# Editing an antibody against a bacteriocin immunity protein

The target is a bacteriocin immunity protein from Companilactobacillus.

Target sequence: MNEVISSVNTLLGEFNSTFSDSAIEMEIKKKISKAYISINKLESTKEKYNEIPHALIPLDDFLMQAAVSKKYHFSPEQDRIIKEYKHAYSKSHSGSLGAVLNAAALFHP

Starting antibody Fv, numbered sequentially along each chain: VH: QVQLVQSGAEVKKPGSSVKVSCKASGGTFSVSTISWVRQAPGQGLEWMGGIRIRSGTTNYAQKFQGRVTITADESTSTAYMELSSLRSEDTAVYYCARVVELRSAFNFWGQGTLVTVSS VL: DIVMTQSPDSLAVSLGERATINCKSSQSLLSDLNEQDLLAWYQQKPGQPPKLLIYWASFRDSGVPDRFSGSGSGTDFTLTISSLQAEDVAVYYCQQNVQSPSTFGQGTKVEIK

All structures here are computer models, and every effect on binding is predicted from them rather than measured.

## 1. L:N34Y

Antibody residues carry H: or L: for the heavy or light chain, and unprefixed residues belong to the target. L:N34, in CDR-L1, hydrogen bonds to S33. Swapping it for tyrosine makes predicted binding stronger, and this variant becomes the parent sequence.

The ring lies against S33, and the tyrosine hydrogen bonds to N16. Elsewhere, H:L102 gains contact with L12, and L:Y55 forms a hydrogen bond to Y36. The benefit may come from the longer reach of tyrosine, from these neighboring adjustments, or both.

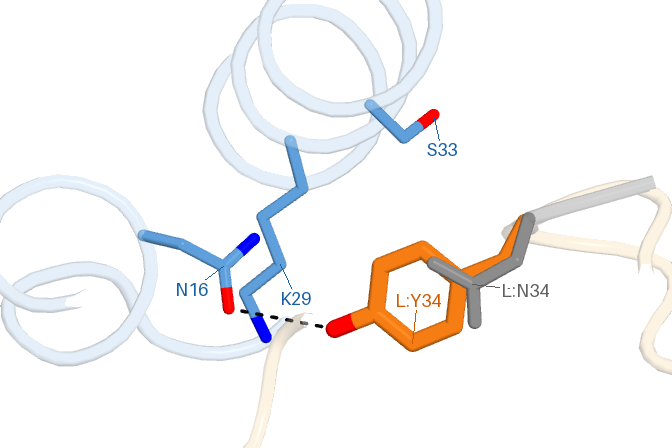
L:N34Y near N16, K29 and S33, with the old side chain in gray, the new one in orange and target residues in blue. These views use one predicted model apiece and draw its polar contacts as dashes; the discussion ignores those that don't recur across predictions.

## 2. H:V31L

H:V31, in CDR-H1, rests against E14. With leucine here, predicted binding is about the same, so the parent sequence stays.

Leucine touches S17, T18 and E77 as well as E14. H:T28 gains a hydrogen bond to E14 and L:R60 a salt bridge to E43, while H:S30 loses its hydrogen bond to E77. This patch is polar, which may be why covering it with more hydrocarbon earns so little.

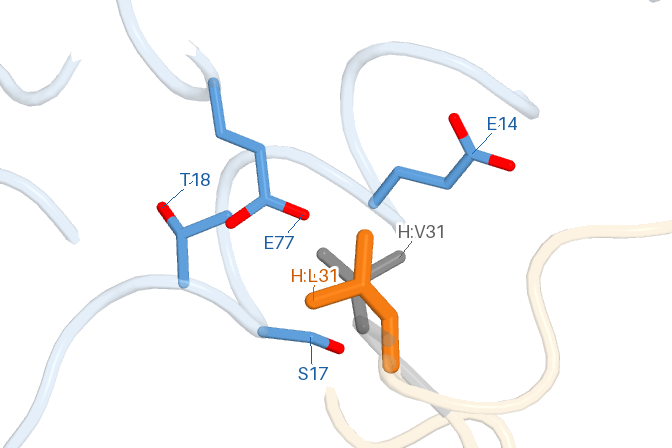
H:V31L beside E14, S17, T18 and E77.

## 3. H:V31I and L:F59L

This variant changes H:V31, next to E14, together with L:F59, a CDR-L2 residue lying against N40 and K41. The pair leaves predicted binding essentially unchanged and is not kept.

H:I31 touches E14 and S17, while L:L59 trades K41 for I37. L:W56 gains contact with S33, but H:S30 loses its bond to E77 and H:R54 lets go of T18. Gains and losses may cancel, though the two swaps cannot be judged separately.

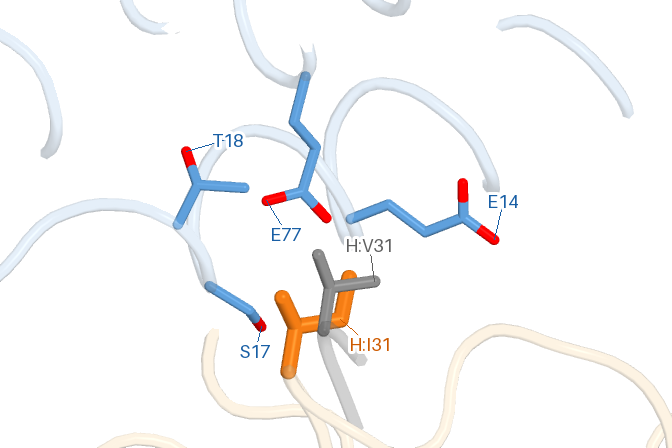
H:V31I with E14, S17, T18 and E77.

## 4. L:F59W

L:F59, the contact with N40 and K41, now becomes tryptophan. Predicted binding is stronger, and the swap joins the parent sequence.

The larger ring keeps both contacts and extends to I37, so it plausibly covers more of this helix face. H:R54 also gains a hydrogen bond to S75, so the ring may not account for the whole gain.

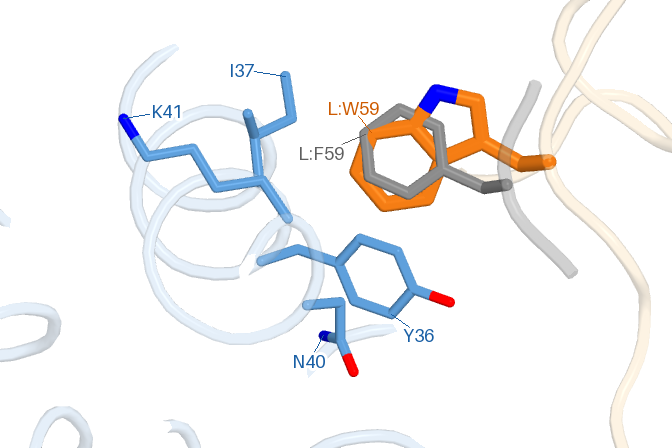
L:F59W alongside Y36, I37, N40 and K41.

## 5. H:R54I and H:R103L

H:R54, in CDR-H2, rests on T18, hydrogen bonds to its backbone and to S75, and forms a salt bridge with E77. H:R103, in CDR-H3, hydrogen bonds to Y36. Replacing both arginines gives stronger predicted binding, and both swaps carry forward.

Those polar bonds all disappear, leaving H:I54 against T18 and H:L103 against Y36. Arginine is costly to strip of water and hold still, so compact hydrophobic contacts may be the better bargain. Which swap matters more is unresolved.

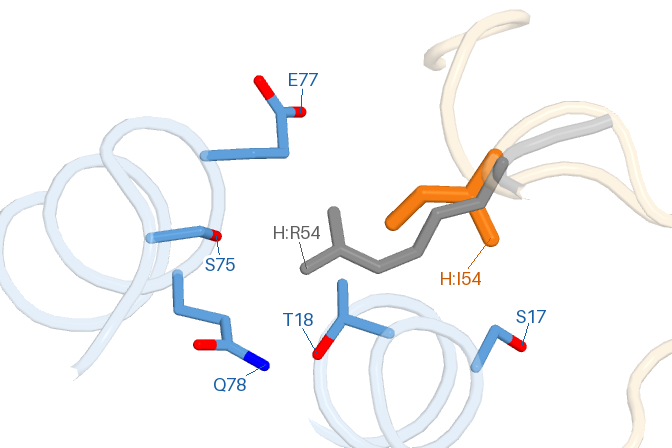
H:R54I near S17, T18, S75, E77 and Q78.

## 6. L:W59Y

L:W59 spans I37, N40 and K41. Tyrosine in its place makes no real difference to predicted binding, and tryptophan stays.

The smaller ring retains only N40, and the salt bridge between L:E35 and K34 is lost. Neither the full reach of tryptophan nor that bridge appears essential.

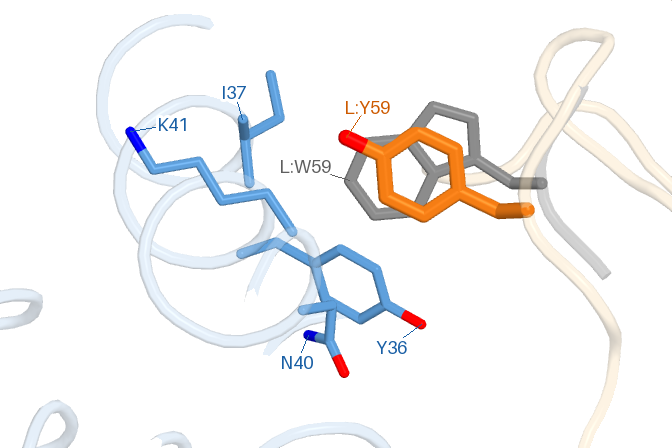
L:W59Y with Y36, I37, N40 and K41.

## 7. L:Q36M

L:Q36, in CDR-L1, only grazes I37. Predicted binding holds level with methionine, and the parent sequence is unchanged.

Methionine does settle against I37, a reasonable hydrophobic pairing. The added contact may be too peripheral to matter.

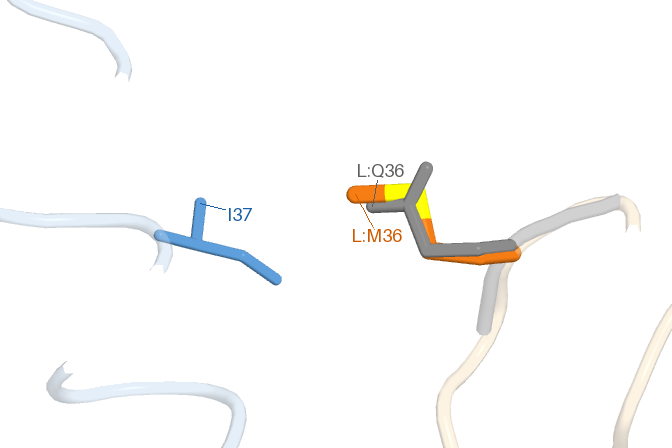
L:Q36M next to I37.

## 8. L:D32E and L:Y34S

In CDR-L1, L:D32 brushes K30, while L:Y34 hydrogen bonds to N16 and leans on S33. Swapping both yields similar predicted binding, so neither change is adopted.

Glutamate still only skims K30, and serine makes faint contact with S33 and I37. The bond from this position to N16 is gone, as is the L:E35 salt bridge. Unless the swaps offset each other, the current design depends little on the tyrosine.

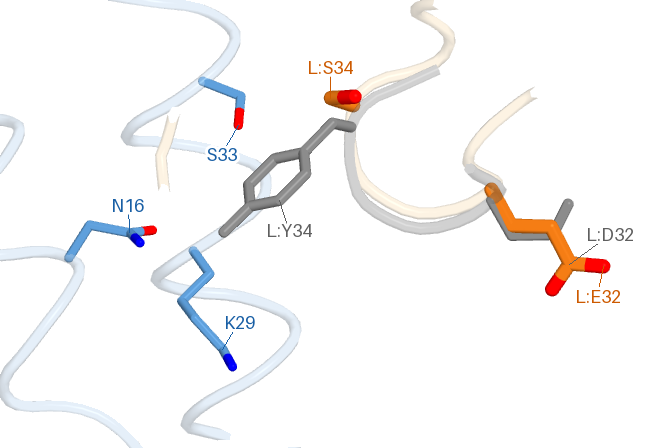
L:Y34S and L:D32E, shown with N16, K29 and S33.

## 9. L:W59L

Here leucine replaces L:W59, which covers I37, N40 and K41. Predicted binding hardly moves, and the parent keeps its tryptophan.

Leucine holds I37 and N40 but misses K41. L:Y34 adds packing against N16 and L:W56 against S33, while H:V31 loses T18. An aromatic ring seems optional here, and contacts alone do not explain why tryptophan beat phenylalanine yet ties with leucine and tyrosine.

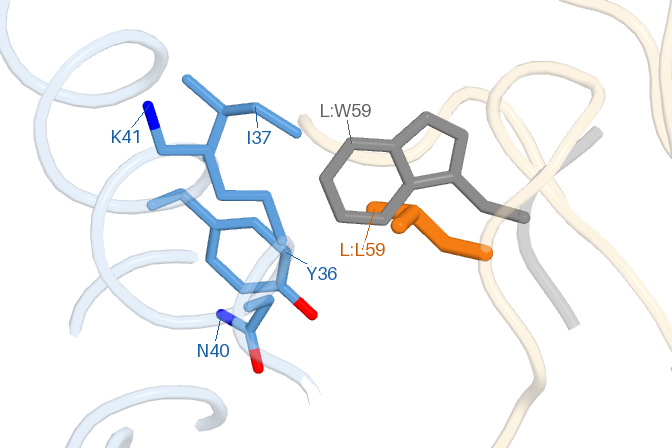
L:W59L beside Y36, I37, N40 and K41.

## 10. H:L102F

H:L102, in CDR-H3, nestles among L12, G13, N16, I32, S33 and Y36, and makes a backbone hydrogen bond to N16. Phenylalanine makes predicted binding weaker and is set aside.

The ring keeps most of these neighbors but loses S33 and the backbone bond, and the L:E35 salt bridge also goes. This pocket between helices probably suits a branched leucine better than a larger, flat ring.

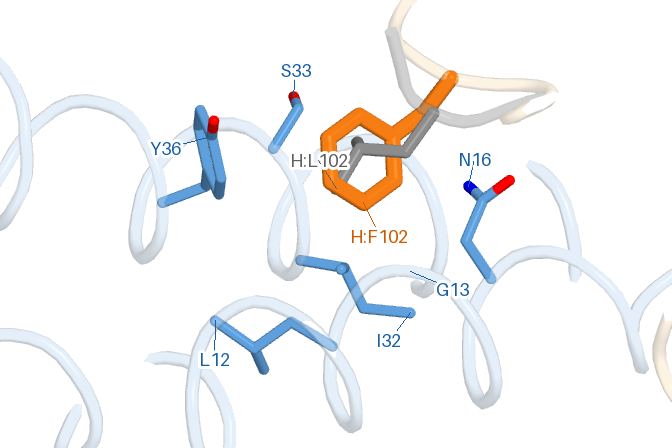
H:L102F among L12, G13, N16, I32, S33 and Y36.

## 11. H:R52K

H:R52, in CDR-H2, hydrogen bonds to the backbone of S17 and F19. The lysine variant is comparable in predicted binding, and arginine remains.

Lysine makes the same bonds, although its charge sits near the likewise positive K29, and H:T28 loses its bond to E14. Either long, positive donor seems able to serve these backbone carbonyls.

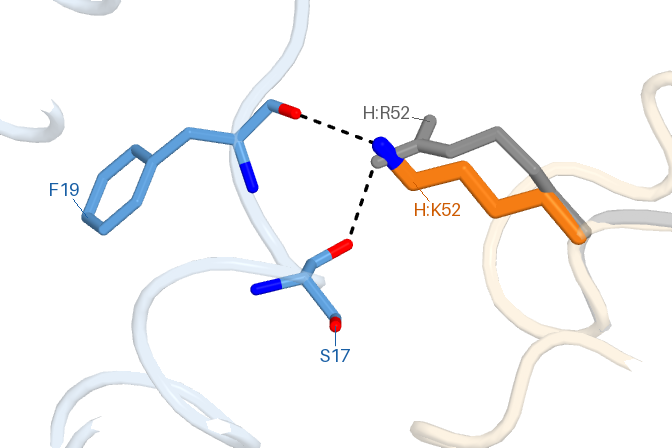
H:R52K with S17 and F19.

## 12. H:L103G

H:L103 lies against Y36, and glycine removes its side chain entirely. Predicted binding is weaker, so leucine stays.

Glycine has no lasting contact with the target. Next door, H:L102 loses L12, and the L:E35 salt bridge breaks. Leucine likely both covers Y36 and steadies the loop, whereas glycine lets it flex.

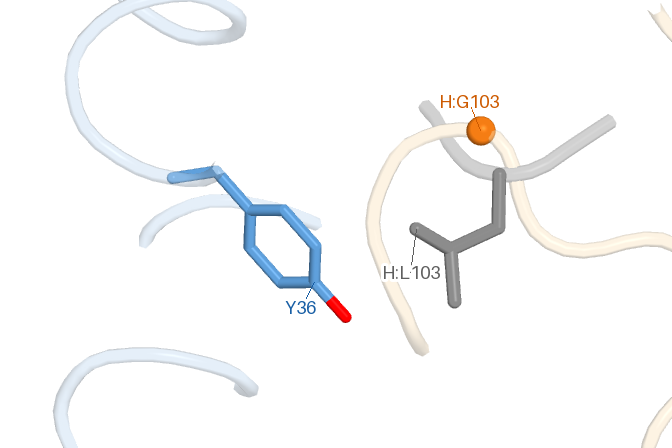
H:L103G near Y36.

## 13. L:Y55E

L:Y55 is a framework residue that rests against Y36 and hydrogen bonds to it. With glutamate, predicted binding is much weaker, and the variant is dropped.

Glutamate finds no stable partner on the target. H:L102 also loses L12, and H:T28 its bond to E14. Replacing an aromatic contact with an unpaired charge beside Y36 probably unsettles the wider interface.

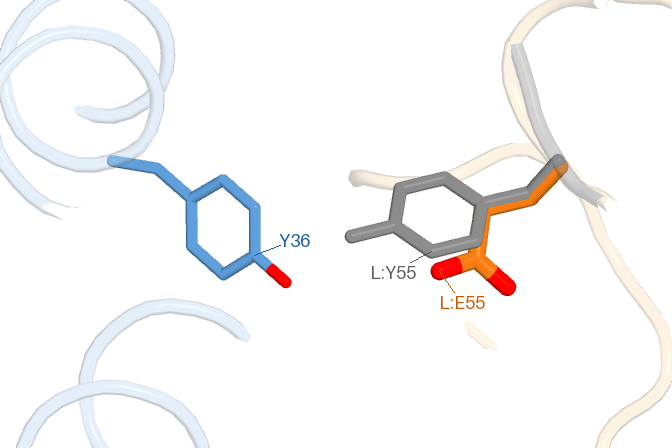
L:Y55E beside Y36.

## 14. L:Y34N

This swap returns L:Y34, which contacts N16 and S33, to the original asparagine. Predicted binding stays about level, and the parent retains tyrosine.

Asparagine restores the hydrogen bond to S33, while the N16 bond and the L:E35 salt bridge vanish. Tyrosine helped in variant 1, so its value may depend on the swaps made since. The contacts do not show why.

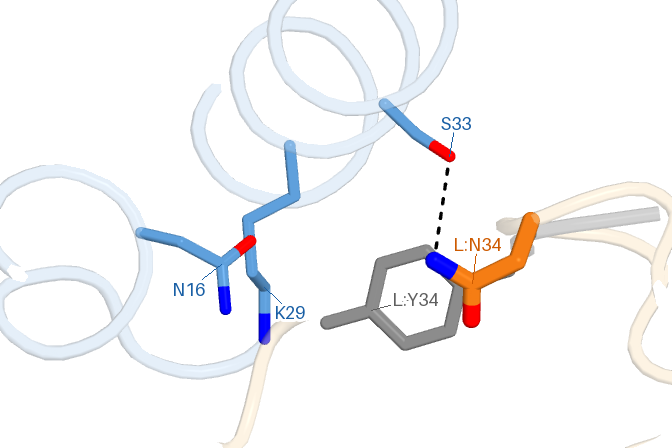
L:Y34N with N16, K29 and S33.

## 15. H:I54L and H:L102D

H:I54 touches T18, and H:L102 fills the pocket lined by L12, I32, Y36 and their neighbors. Changing them to leucine and aspartate leaves predicted binding far weaker, and the parent sequence stands.

The antibody can no longer be placed reliably on the target, so there are no new contacts to interpret. A charge in a largely hydrophobic pocket is the likelier culprit, but neither swap was tested alone.

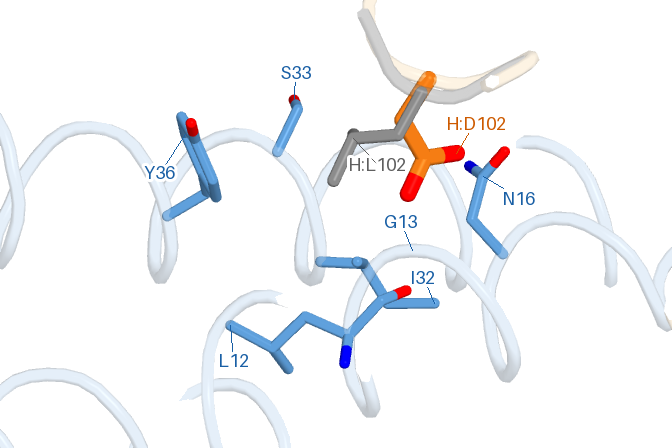
H:L102D among L12, G13, N16, I32, S33 and Y36, with the variant laid onto the earlier design's pose.

## 16. H:E101I and H:L103E

On either side of H:L102, H:E101 touches S17 and H:L103 touches Y36. Moving the acidic residue from one flank to the other makes predicted binding much weaker, and neither swap is kept.

H:I101 only brushes Y36, while H:E103 forms a salt bridge with K29 and H:T28 gains a backbone bond to E14. Meanwhile H:L102 loses L12, G13 and I32. The pair apparently pulls leucine from its pocket, a loss the new bonds do not repay.

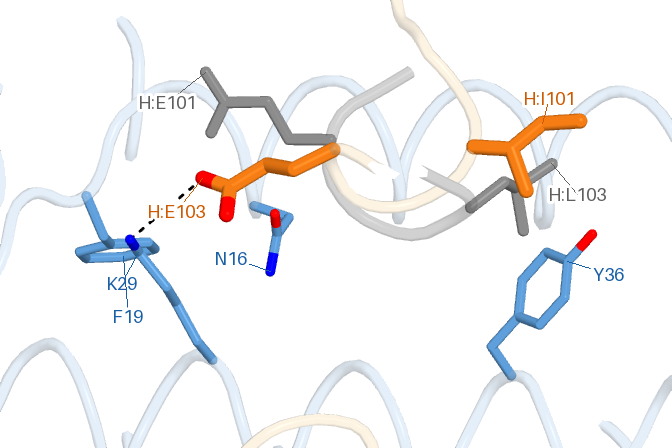
H:L103E and H:E101I near N16, F19, K29 and Y36, with the old binder laid onto the new pose.

## What this target wants

The best design is variant 5, carrying L:N34Y, L:F59W, H:R54I and H:R103L. Its predicted binding is far stronger than the starting antibody's, and its interface is modelled with confidence.

Final sequence: VH: QVQLVQSGAEVKKPGSSVKVSCKASGGTFSVSTISWVRQAPGQGLEWMGGIRIISGTTNYAQKFQGRVTITADESTSTAYMELSSLRSEDTAVYYCARVVELLSAFNFWGQGTLVTVSS VL: DIVMTQSPDSLAVSLGERATINCKSSQSLLSDLYEQDLLAWYQQKPGQPPKLLIYWASWRDSGVPDRFSGSGSGTDFTLTISSLQAEDVAVYYCQQNVQSPSTFGQGTKVEIK

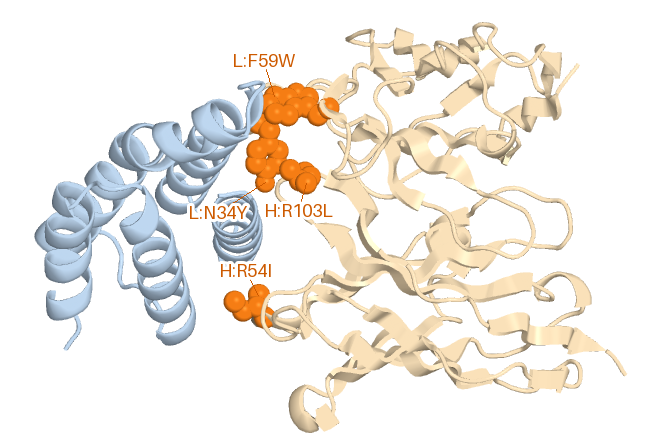
The whole final complex, with the target in pale blue, the binder in pale orange and side chains that differ from the start as orange spheres.

The predictions favor a hydrophobic center around Y36. They call for leucine at H:102 in the pocket between helices, a nonpolar side chain such as leucine at H:103, and tyrosine at L:55 to pack and hydrogen bond with Y36. L:W56, against Y36 and I37, and L:L33, against M26, K29 and K30, extend the interface but were never varied.

The surrounding positions look more forgiving. H:52 accepts arginine or lysine for the backbone of S17 and F19, and isoleucine at H:54 works alongside H:L103. Tryptophan at L:59 and tyrosine at L:34 each helped when introduced, though smaller residues later matched them. Extra hydrophobic contact at H:31 or L:36 brings no predicted gain.

The predictions argue against a bulky ring at H:102, glycine at H:103, and acidic residues at L:55 or, less certainly, H:102 and H:103. They favor keeping the central leucine seated over adding salt bridges around it.